Biochemist: The target is diadenosine tetraphosphate hydrolase from Cyanobacteriota, possibly just one domain: MTDKGAQLHIDCLACQILAGAQPVPGGTIAENPWWVADHCVGPYGLGSVVVKTRTHRENLWELSMAESASMGPFLQQMSEAIALAMAAERVYVSLWVDQPPYHVHFVLQPRYPDGHHPEELGLKGLELQVFRTLGKPPSEAEMAEAADRIRTVWQQKFSPQASCES

The starting design is a 90-residue minibinder: MRGYRLSERDREVAARVYARFFRENGGRISPEEEKVFKAISLSPVENLSDFSLEELMALGRSFYESYDEDDEEEEDVFFKLARAAMSKGQ

A model of the two together, with the target as the first chain:
């Protein structure tokens, strides 16, 4: 069998969100047939976006050819949308899926020039932002507003042009 | 062995922090916080992977409110909570 098929895992938070069983702040930011971008609900800070496979894939090497081919352009576009909408100086992209149930997702985490510990770089800087966010997370309204801003930029720059065909 | 497991000492430290949290807040906690606090404080939860992301976020918020930043053991447990929450899929 060469078709991996779509699978939904009831215990997988990503699958539950994709199925509409749980909301995300501000609704979905962007999507194509293979990838979905939502504001993070984990401790990554305001303006952080998760980019996940629509199909439950547990390892990066299990992506279909189409998923793989669309990954780079989607990550590139989403990184730019975040940077512009949130005035971020950098956008960190990581794939850190080491707890079950697994689901391939990238976290796109903005770094702000006037954020906490702006002089801390690398993994330590990332960890300090996560620690601070875990202790004092942004409100749902703040995340929804960030999601709306990122979506607007993405739609303005990367959405297909309006068309009179289907 | 894995990076999301709590040692027996980690659980003792967490119990101390959450006892402080209960004392300081008159025992007012959310249902999610209560479940996690009891699991860590009264029962041996050895792997933070057993908690949902929502549970870890709630645990982190309450721990952050009451831990002593100058106590290295309490800070180390907070880092373990944060890393576990960080690595949850979404």
């Amino acid at each position: 069998m060469t078709d991996k098929g779509a699978q939904l895992h009831i215990d997988c938070l990503a699958c539950q969100i994709l199925a509409g069983a749980q909301p995300v702040p501000g609704g979905t930011i962007a999507e194509n047939p293979w990838w979905v971008a939502d504001h993070c609900v984990g401790p990554y800070g305001l303006g952080s976006v998760v980019v996940k496979t629509r199909t439950h894939r547990e390892n990066l090497w299990e992506l279909s050819m189409a998923e793989s081919a669309s990954m780079g352009p989607f990550l590139q576009q989403m990184s730019e949308a975040i940077a512009l909408a949130m005035a971020a100086e950098r956008v960190y992209v990581s794939l850190w899926v080491d707890q079950p149930p697994y689901h391939v997702h990238f976290v796109l985490q903005p770094r702000y020039p006037d954020g906490h510990h702006p002089e801390e770089l690398g993994l330590k800087g990332l960890e300090l932002q996560v620690f601070r966010t875990l202790g004092k997370p942004p409100s749902e309204a703040e995340m929804a507003e960030a999601a709306d801003r990122i979506r607007t930029v993405w739609q303005q720059k990367f959405s297909p042009q309006a068309s009179c065909e289907s | 062995m894995r990076g999301y497991r709590l040692s027996e000492r980690d659980r003792e430290v967490a119990a101390r922090v959450y006892a402080r949290f209960f004392r300081e807040n008159g025992g007012r906690i959310s249902p999610e916080e209560e479940k996690v606090f009891k699991a860590i404080s009264l029962s041996p939860v050895e792997n933070l992977s057993d908690f949902s992301l929502e549970e870890l976020m709630a645990l982190g918020r309450s721990f952050y409110e009451s831990y002593d930043e100058d106590d290295e053991e309490e800070e180390d447990v907070f880092f373990k909570l944060a890393r576990a929450a960080m690595s949850k899929g979404q």

Where do they meet?

Structural biologist: The binder's third and fourth helices lie against the target's V41 to Y44 loop and its helix carrying E127, V130, F131 and L134. Binder loops also reach target D98 and Q99. The structures, and every verdict on whether a change helps or harms binding, are computed rather than measured.

Biochemist: What happens with A85L and G89A?

Structural biologist: A85, in the fourth helix, rests on target P43, while G89, in the tail, grazes target L13 and H105. The variant ranks worse than the start. It has no reliable pose, so crowding by the larger side chains is only a guess.

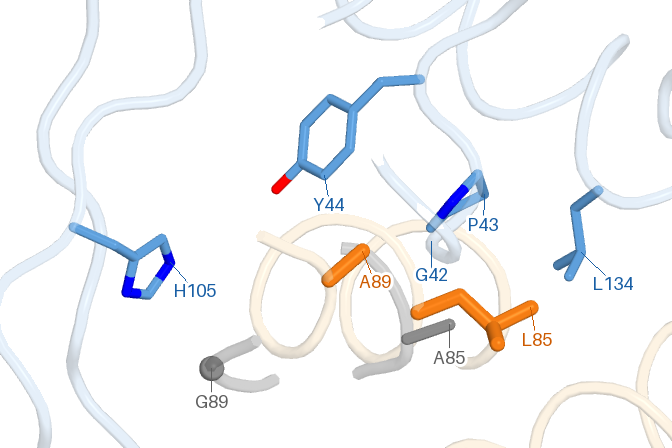
A85L and G89A overlaid on the earlier pose near target P43 and H105, with old side chains gray, new ones orange and target residues blue. In every panel, a dashed line is a polar contact in that particular model; some don't hold up in repeat predictions, and the text doesn't count them.

Biochemist: And S49D?

Structural biologist: This loop serine hydrogen-bonds to target Q99. Aspartate is predicted to weaken binding. Its placement is uncertain, but a negative charge may be unwelcome near target D98.

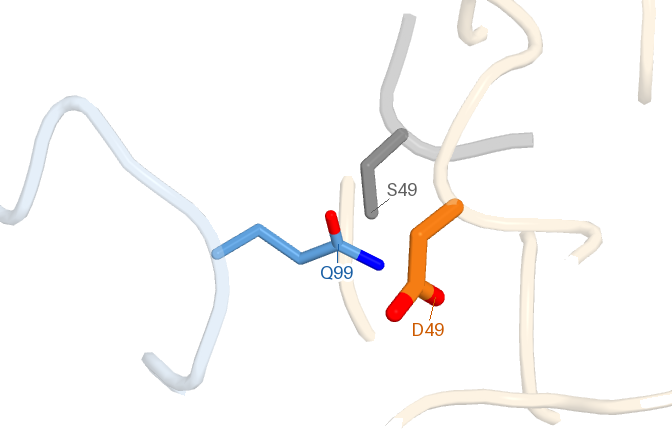
S49D beside target Q99.

Biochemist: What about Y64E?

Structural biologist: Y64, in the third helix, lies against target G135 and K136. Predicted affinity is lower with glutamate. It keeps the G135 contact but loses K136, suggesting that a broad ring covers this surface better.

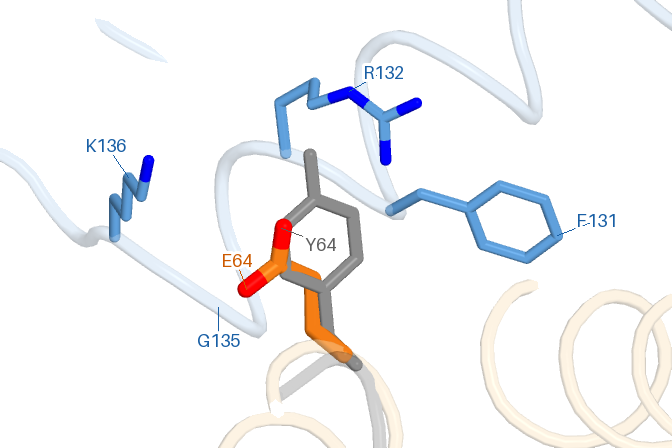
Y64E near target G135 and K136, with the old binder overlaid on the new pose.

Biochemist: Suppose L53F, R83F and A85Q come together?

Structural biologist: L53 and A85 touch target G42 and P43 respectively, and R83 forms a salt bridge with target E127. The variant ranks about level with the start, which is kept. The pose shifts: F53 meets target Q22 and V41, F83 meets target W96, and Q85 hydrogen-bonds to the target's V41 backbone. These contacts, plus a salt bridge from binder E75 to target K124, may offset the lost one.

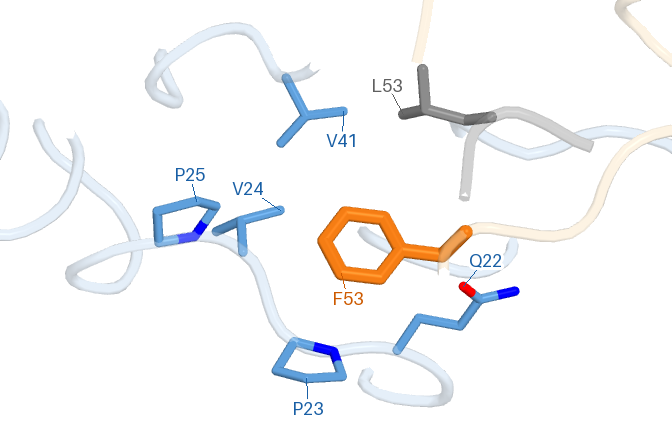
L53F near target Q22 and V41, with the old binder overlaid on the new pose.

Biochemist: What does F79L do?

Structural biologist: F79, in the fourth helix, leans on target F131. Leucine is predicted to be tolerated, without gain, and is not adopted. It only brushes target E127 and F131, so the ring contact seems dispensable.

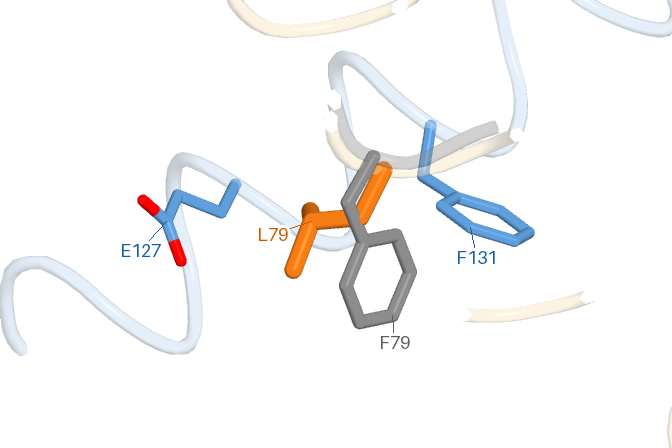
F79L beside target E127 and F131.

Biochemist: And Y64W with L81V?

Structural biologist: Y64 covers target G135 and K136, while L81 hardly reaches target L134. Predicted affinity is essentially unchanged, so the start stays. W64 spreads over target F131, R132 and G135, and V81 makes no lasting contact. Another aromatic ring apparently serves at 64.

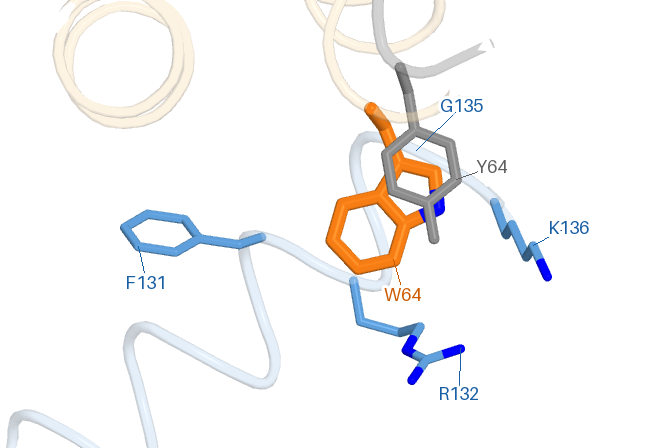
Y64W among target F131, R132, G135 and K136.

Biochemist: How about Y4F and F79A?

Structural biologist: Y4, in a loop, hydrogen-bonds to target D98 and touches Q99; F79 contacts target F131. The pair ranks far worse than the start and cannot be placed with confidence. Losing the tyrosine hydroxyl, losing most of the side chain at 79, or both could be responsible.

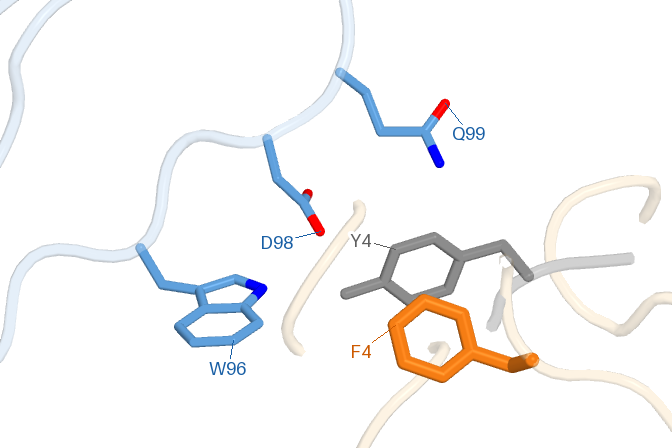
Y4F near target W96, D98 and Q99.

Biochemist: What about P44E and R61K?

Structural biologist: Binder P44 sits in a loop with no persistent target contact, and R61, in the third helix, touches target P137. This variant scores above the start and becomes the running best. E44 also lacks a steady partner and K61 still touches P137, so the contacts do not explain the gain.

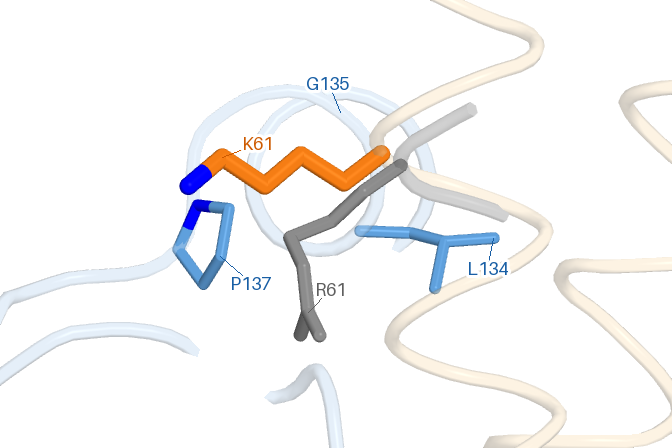
R61K near target L134, G135 and P137.

Biochemist: On that background, what do R23E, F78A and G89L do?

Structural biologist: R23, in the first helix, has no steady partner on the target. F78 lies on target F131 and L134, and G89 skims target L13 and H105. The combination is predicted to strengthen binding, and all three changes carry forward.

L89 nestles among target C12, L13, H103 and H105. A78 retains target F131, which binder F63 and Y64 now also reach, while E23 stays out of contact. Added hydrophobic burial at the tail and more room around F131 are both plausible contributors, but neither is isolated.

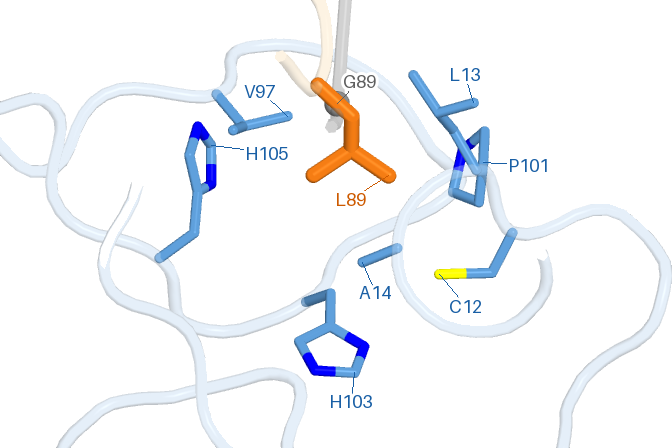
G89L among target C12, L13, H103 and H105.

Biochemist: Then S49T with L89S?

Structural biologist: S49 hydrogen-bonds to target Q99, and L89 occupies that patch by target L13. The variant ranks about the same as the running best and is not kept. T49 touches Q99 without the hydrogen bond, S89 moves to target Y44, and binder A85 gains target P43. Leucine at 89 thus seems replaceable, perhaps because nearby contacts rearrange.

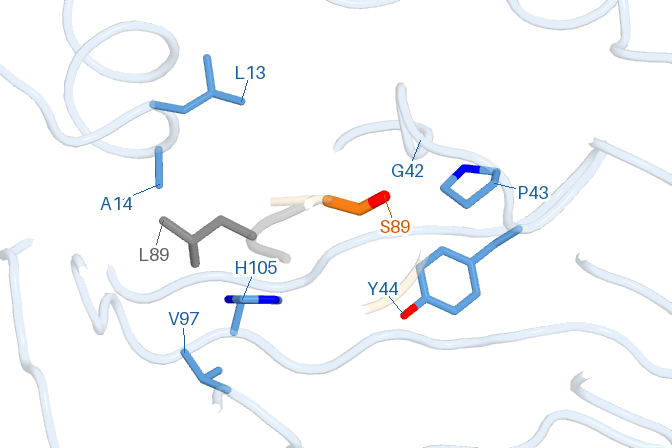
L89S near target L13, Y44 and H105.

Biochemist: What of M57I and S87M?

Structural biologist: M57, in the third helix, spans target G42 and L134; S87, in the fourth, shares a backbone hydrogen bond with target D98. Predicted affinity is far lower. I57 keeps only L134, and M87 lies against target W96 and D98 without that bond. Isoleucine's shorter reach or the extra bulk at 87 may be to blame.

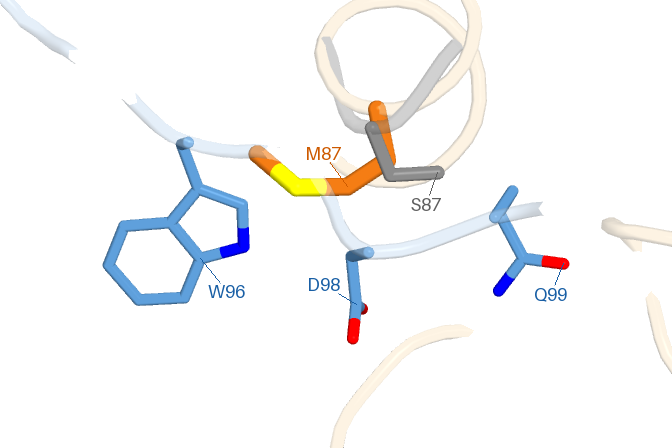
S87M beside target W96, D98 and Q99.

Biochemist: And L56Y, R83Y and M86T?

Structural biologist: L56 just grazes target L134, and R83 pairs with target E127. M86 sits among target Y44, E127 and V130, its backbone hydrogen-bonded to Y44. The set is predicted to be severely damaging, and no dependable pose emerges. Removing the positive charge and shortening the methionine are plausible causes.

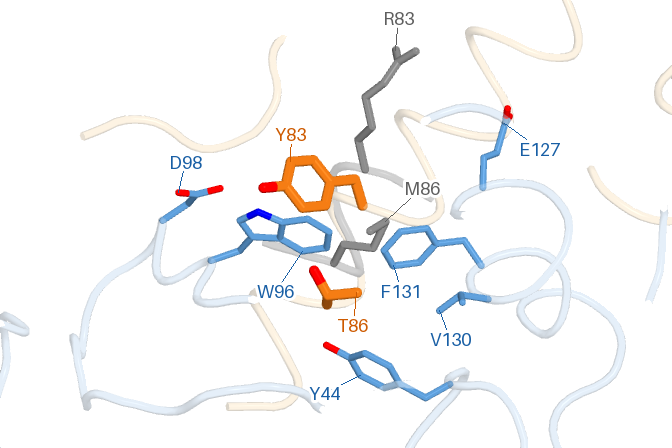
M86T and R83Y near target Y44, E127 and V130.

Biochemist: How do A85S and L89M fare?

Structural biologist: In the running best, A85 touches target L134, and L89 meets target C12, L13, H103 and H105. The variant scores far below it. With the geometry unresolved, I can only suggest that polar serine suits L134 poorly, or that methionine fits the tail's patch less well.

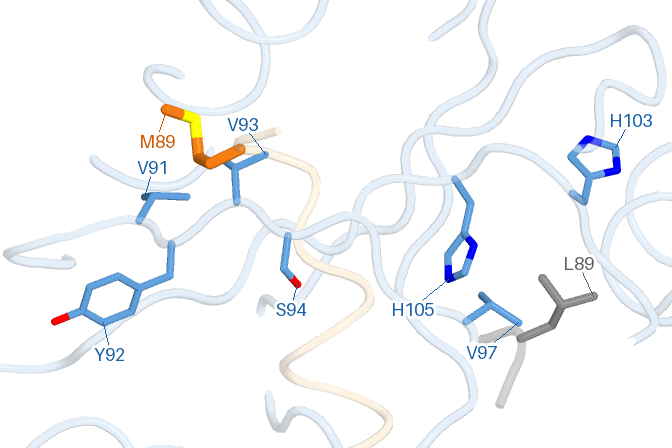
L89M overlaid on the earlier pose near target V97, H103 and H105.

Biochemist: What about K61I, A78K and M86I?

Structural biologist: K61 touches target G135, A78 target F131, and M86 target Y44, E127 and V130. These changes are predicted to weaken binding greatly, leaving no trustworthy pose. Lysine could put a charge against an aromatic ring, and beta-branched isoleucines could fit these helices poorly, but the effects cannot be separated.

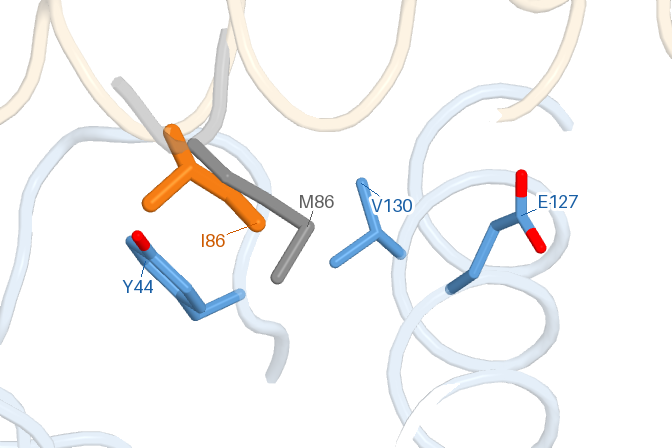
M86I beside target Y44, E127 and V130.

Biochemist: What does F79L do on the present background?

Structural biologist: F79 now lies against target K124, E127 and L128 rather than F131. Here leucine is predicted to be advantageous, and it joins the running best. It keeps those neighbors, while binder E75 gains a salt bridge to K124. The smaller side chain may let that pair approach. The same change is neutral in the starting design, so its value appears to depend on its surroundings.

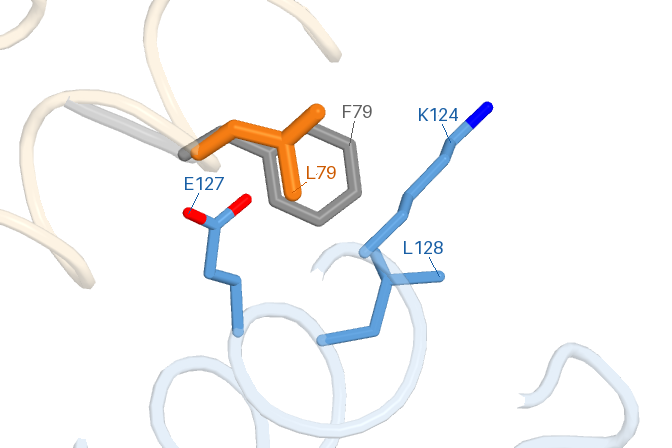
F79L among target K124, E127 and L128.

Biochemist: And S49H?

Structural biologist: S49 at this point simply touches target Q99. Histidine ranks about level, so serine stays. H49 hydrogen-bonds to Q99 through both backbone and side chain, but those bonds may merely replace ones made with water.

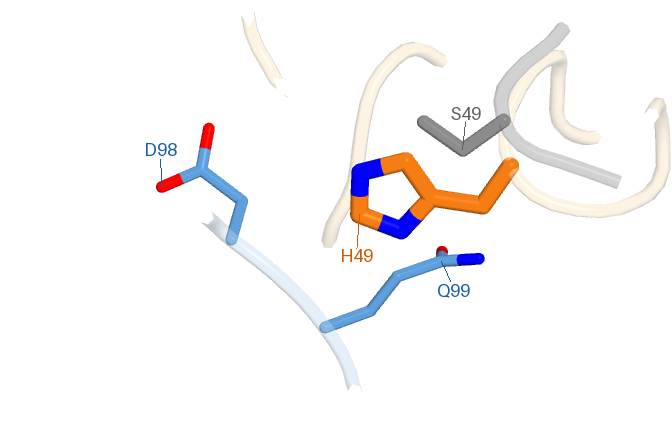
S49H beside target D98 and Q99.

Biochemist: What happens with F21Y, E54N and L79F?

Structural biologist: F21 and E54, in the first and third helices, have no stable target contacts; L79 meets target K124, E127 and L128. The variant scores below the running best. Y21 and N54 remain unengaged, and F79 keeps the same neighbors, but binder E75 loses its bridge to K124. That mirrors F79L and points toward position 79, though the other changes may contribute.

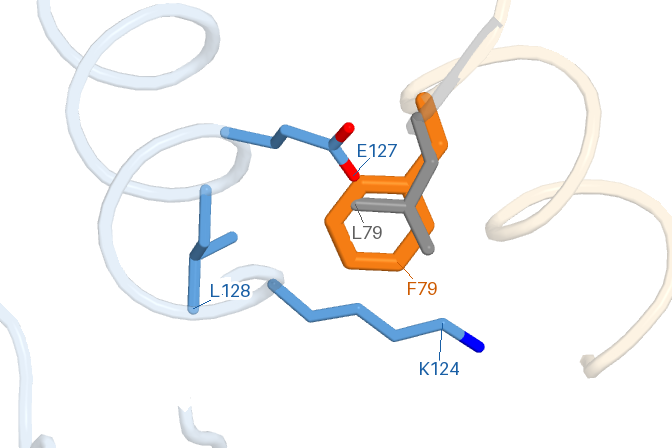
L79F among target K124, E127 and L128.

Biochemist: And K61W, M86F and Q90H?

Structural biologist: K61 lightly brushes target L134 and G135, M86 sits against target Y44, E127 and V130, and the terminal Q90 contacts target Y44, H105 and V107. The variant ranks far worse. No convincing pose is available, though rigid rings may not fit where flexible side chains do.

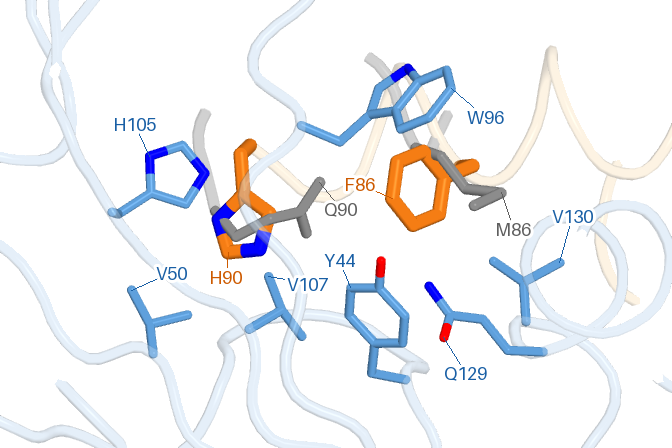
Q90H and M86F near target Y44, H105, V107 and V130.

Biochemist: Which design is best overall?

Structural biologist: The one carrying R23E, P44E, R61K, F78A, F79L and G89L. It ranks far better than the start, and its interface is confidently predicted.

Its sequence is: MRGYRLSERDREVAARVYARFFEENGGRISPEEEKVFKAISLSEVENLSDFSLEELMALGKSFYESYDEDDEEEEDVALKLARAAMSKLQ

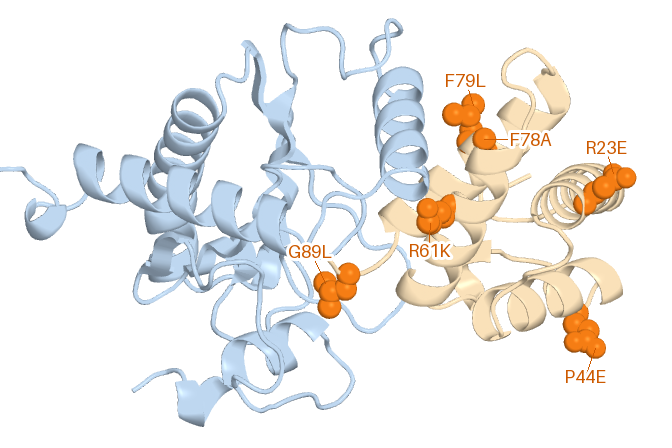
The final complex, with the target pale blue, the binder pale orange and side chains that differ from the start as orange spheres.

Biochemist: So what does this target want from a binder?

Structural biologist: The predictions favor hydrophobic cover over the target helix from K124 to G135. That means an aromatic at binder position 64, supported by M57, F63, Y67 and small alanines at 78 and 82. Leucine is preferred to phenylalanine at 79 once it faces target K124 and L128. Alongside, binder E75 and R83 form salt bridges with target K124 and E127.

Against the target loops, the favored design has Y4 and the S87 backbone hydrogen-bonded to target D98, flexible M86 on target Y44, and L89 and Q90 near target H105. Position 49 accepts serine, threonine or histidine, and 89 tolerates serine, at least alongside T49.

The predictions argue against acidic side chains at 49 and 64. They also disfavor every variant replacing Y4, M57, M86, S87 or Q90, although those changes always come with others, so their individual importance remains an inference.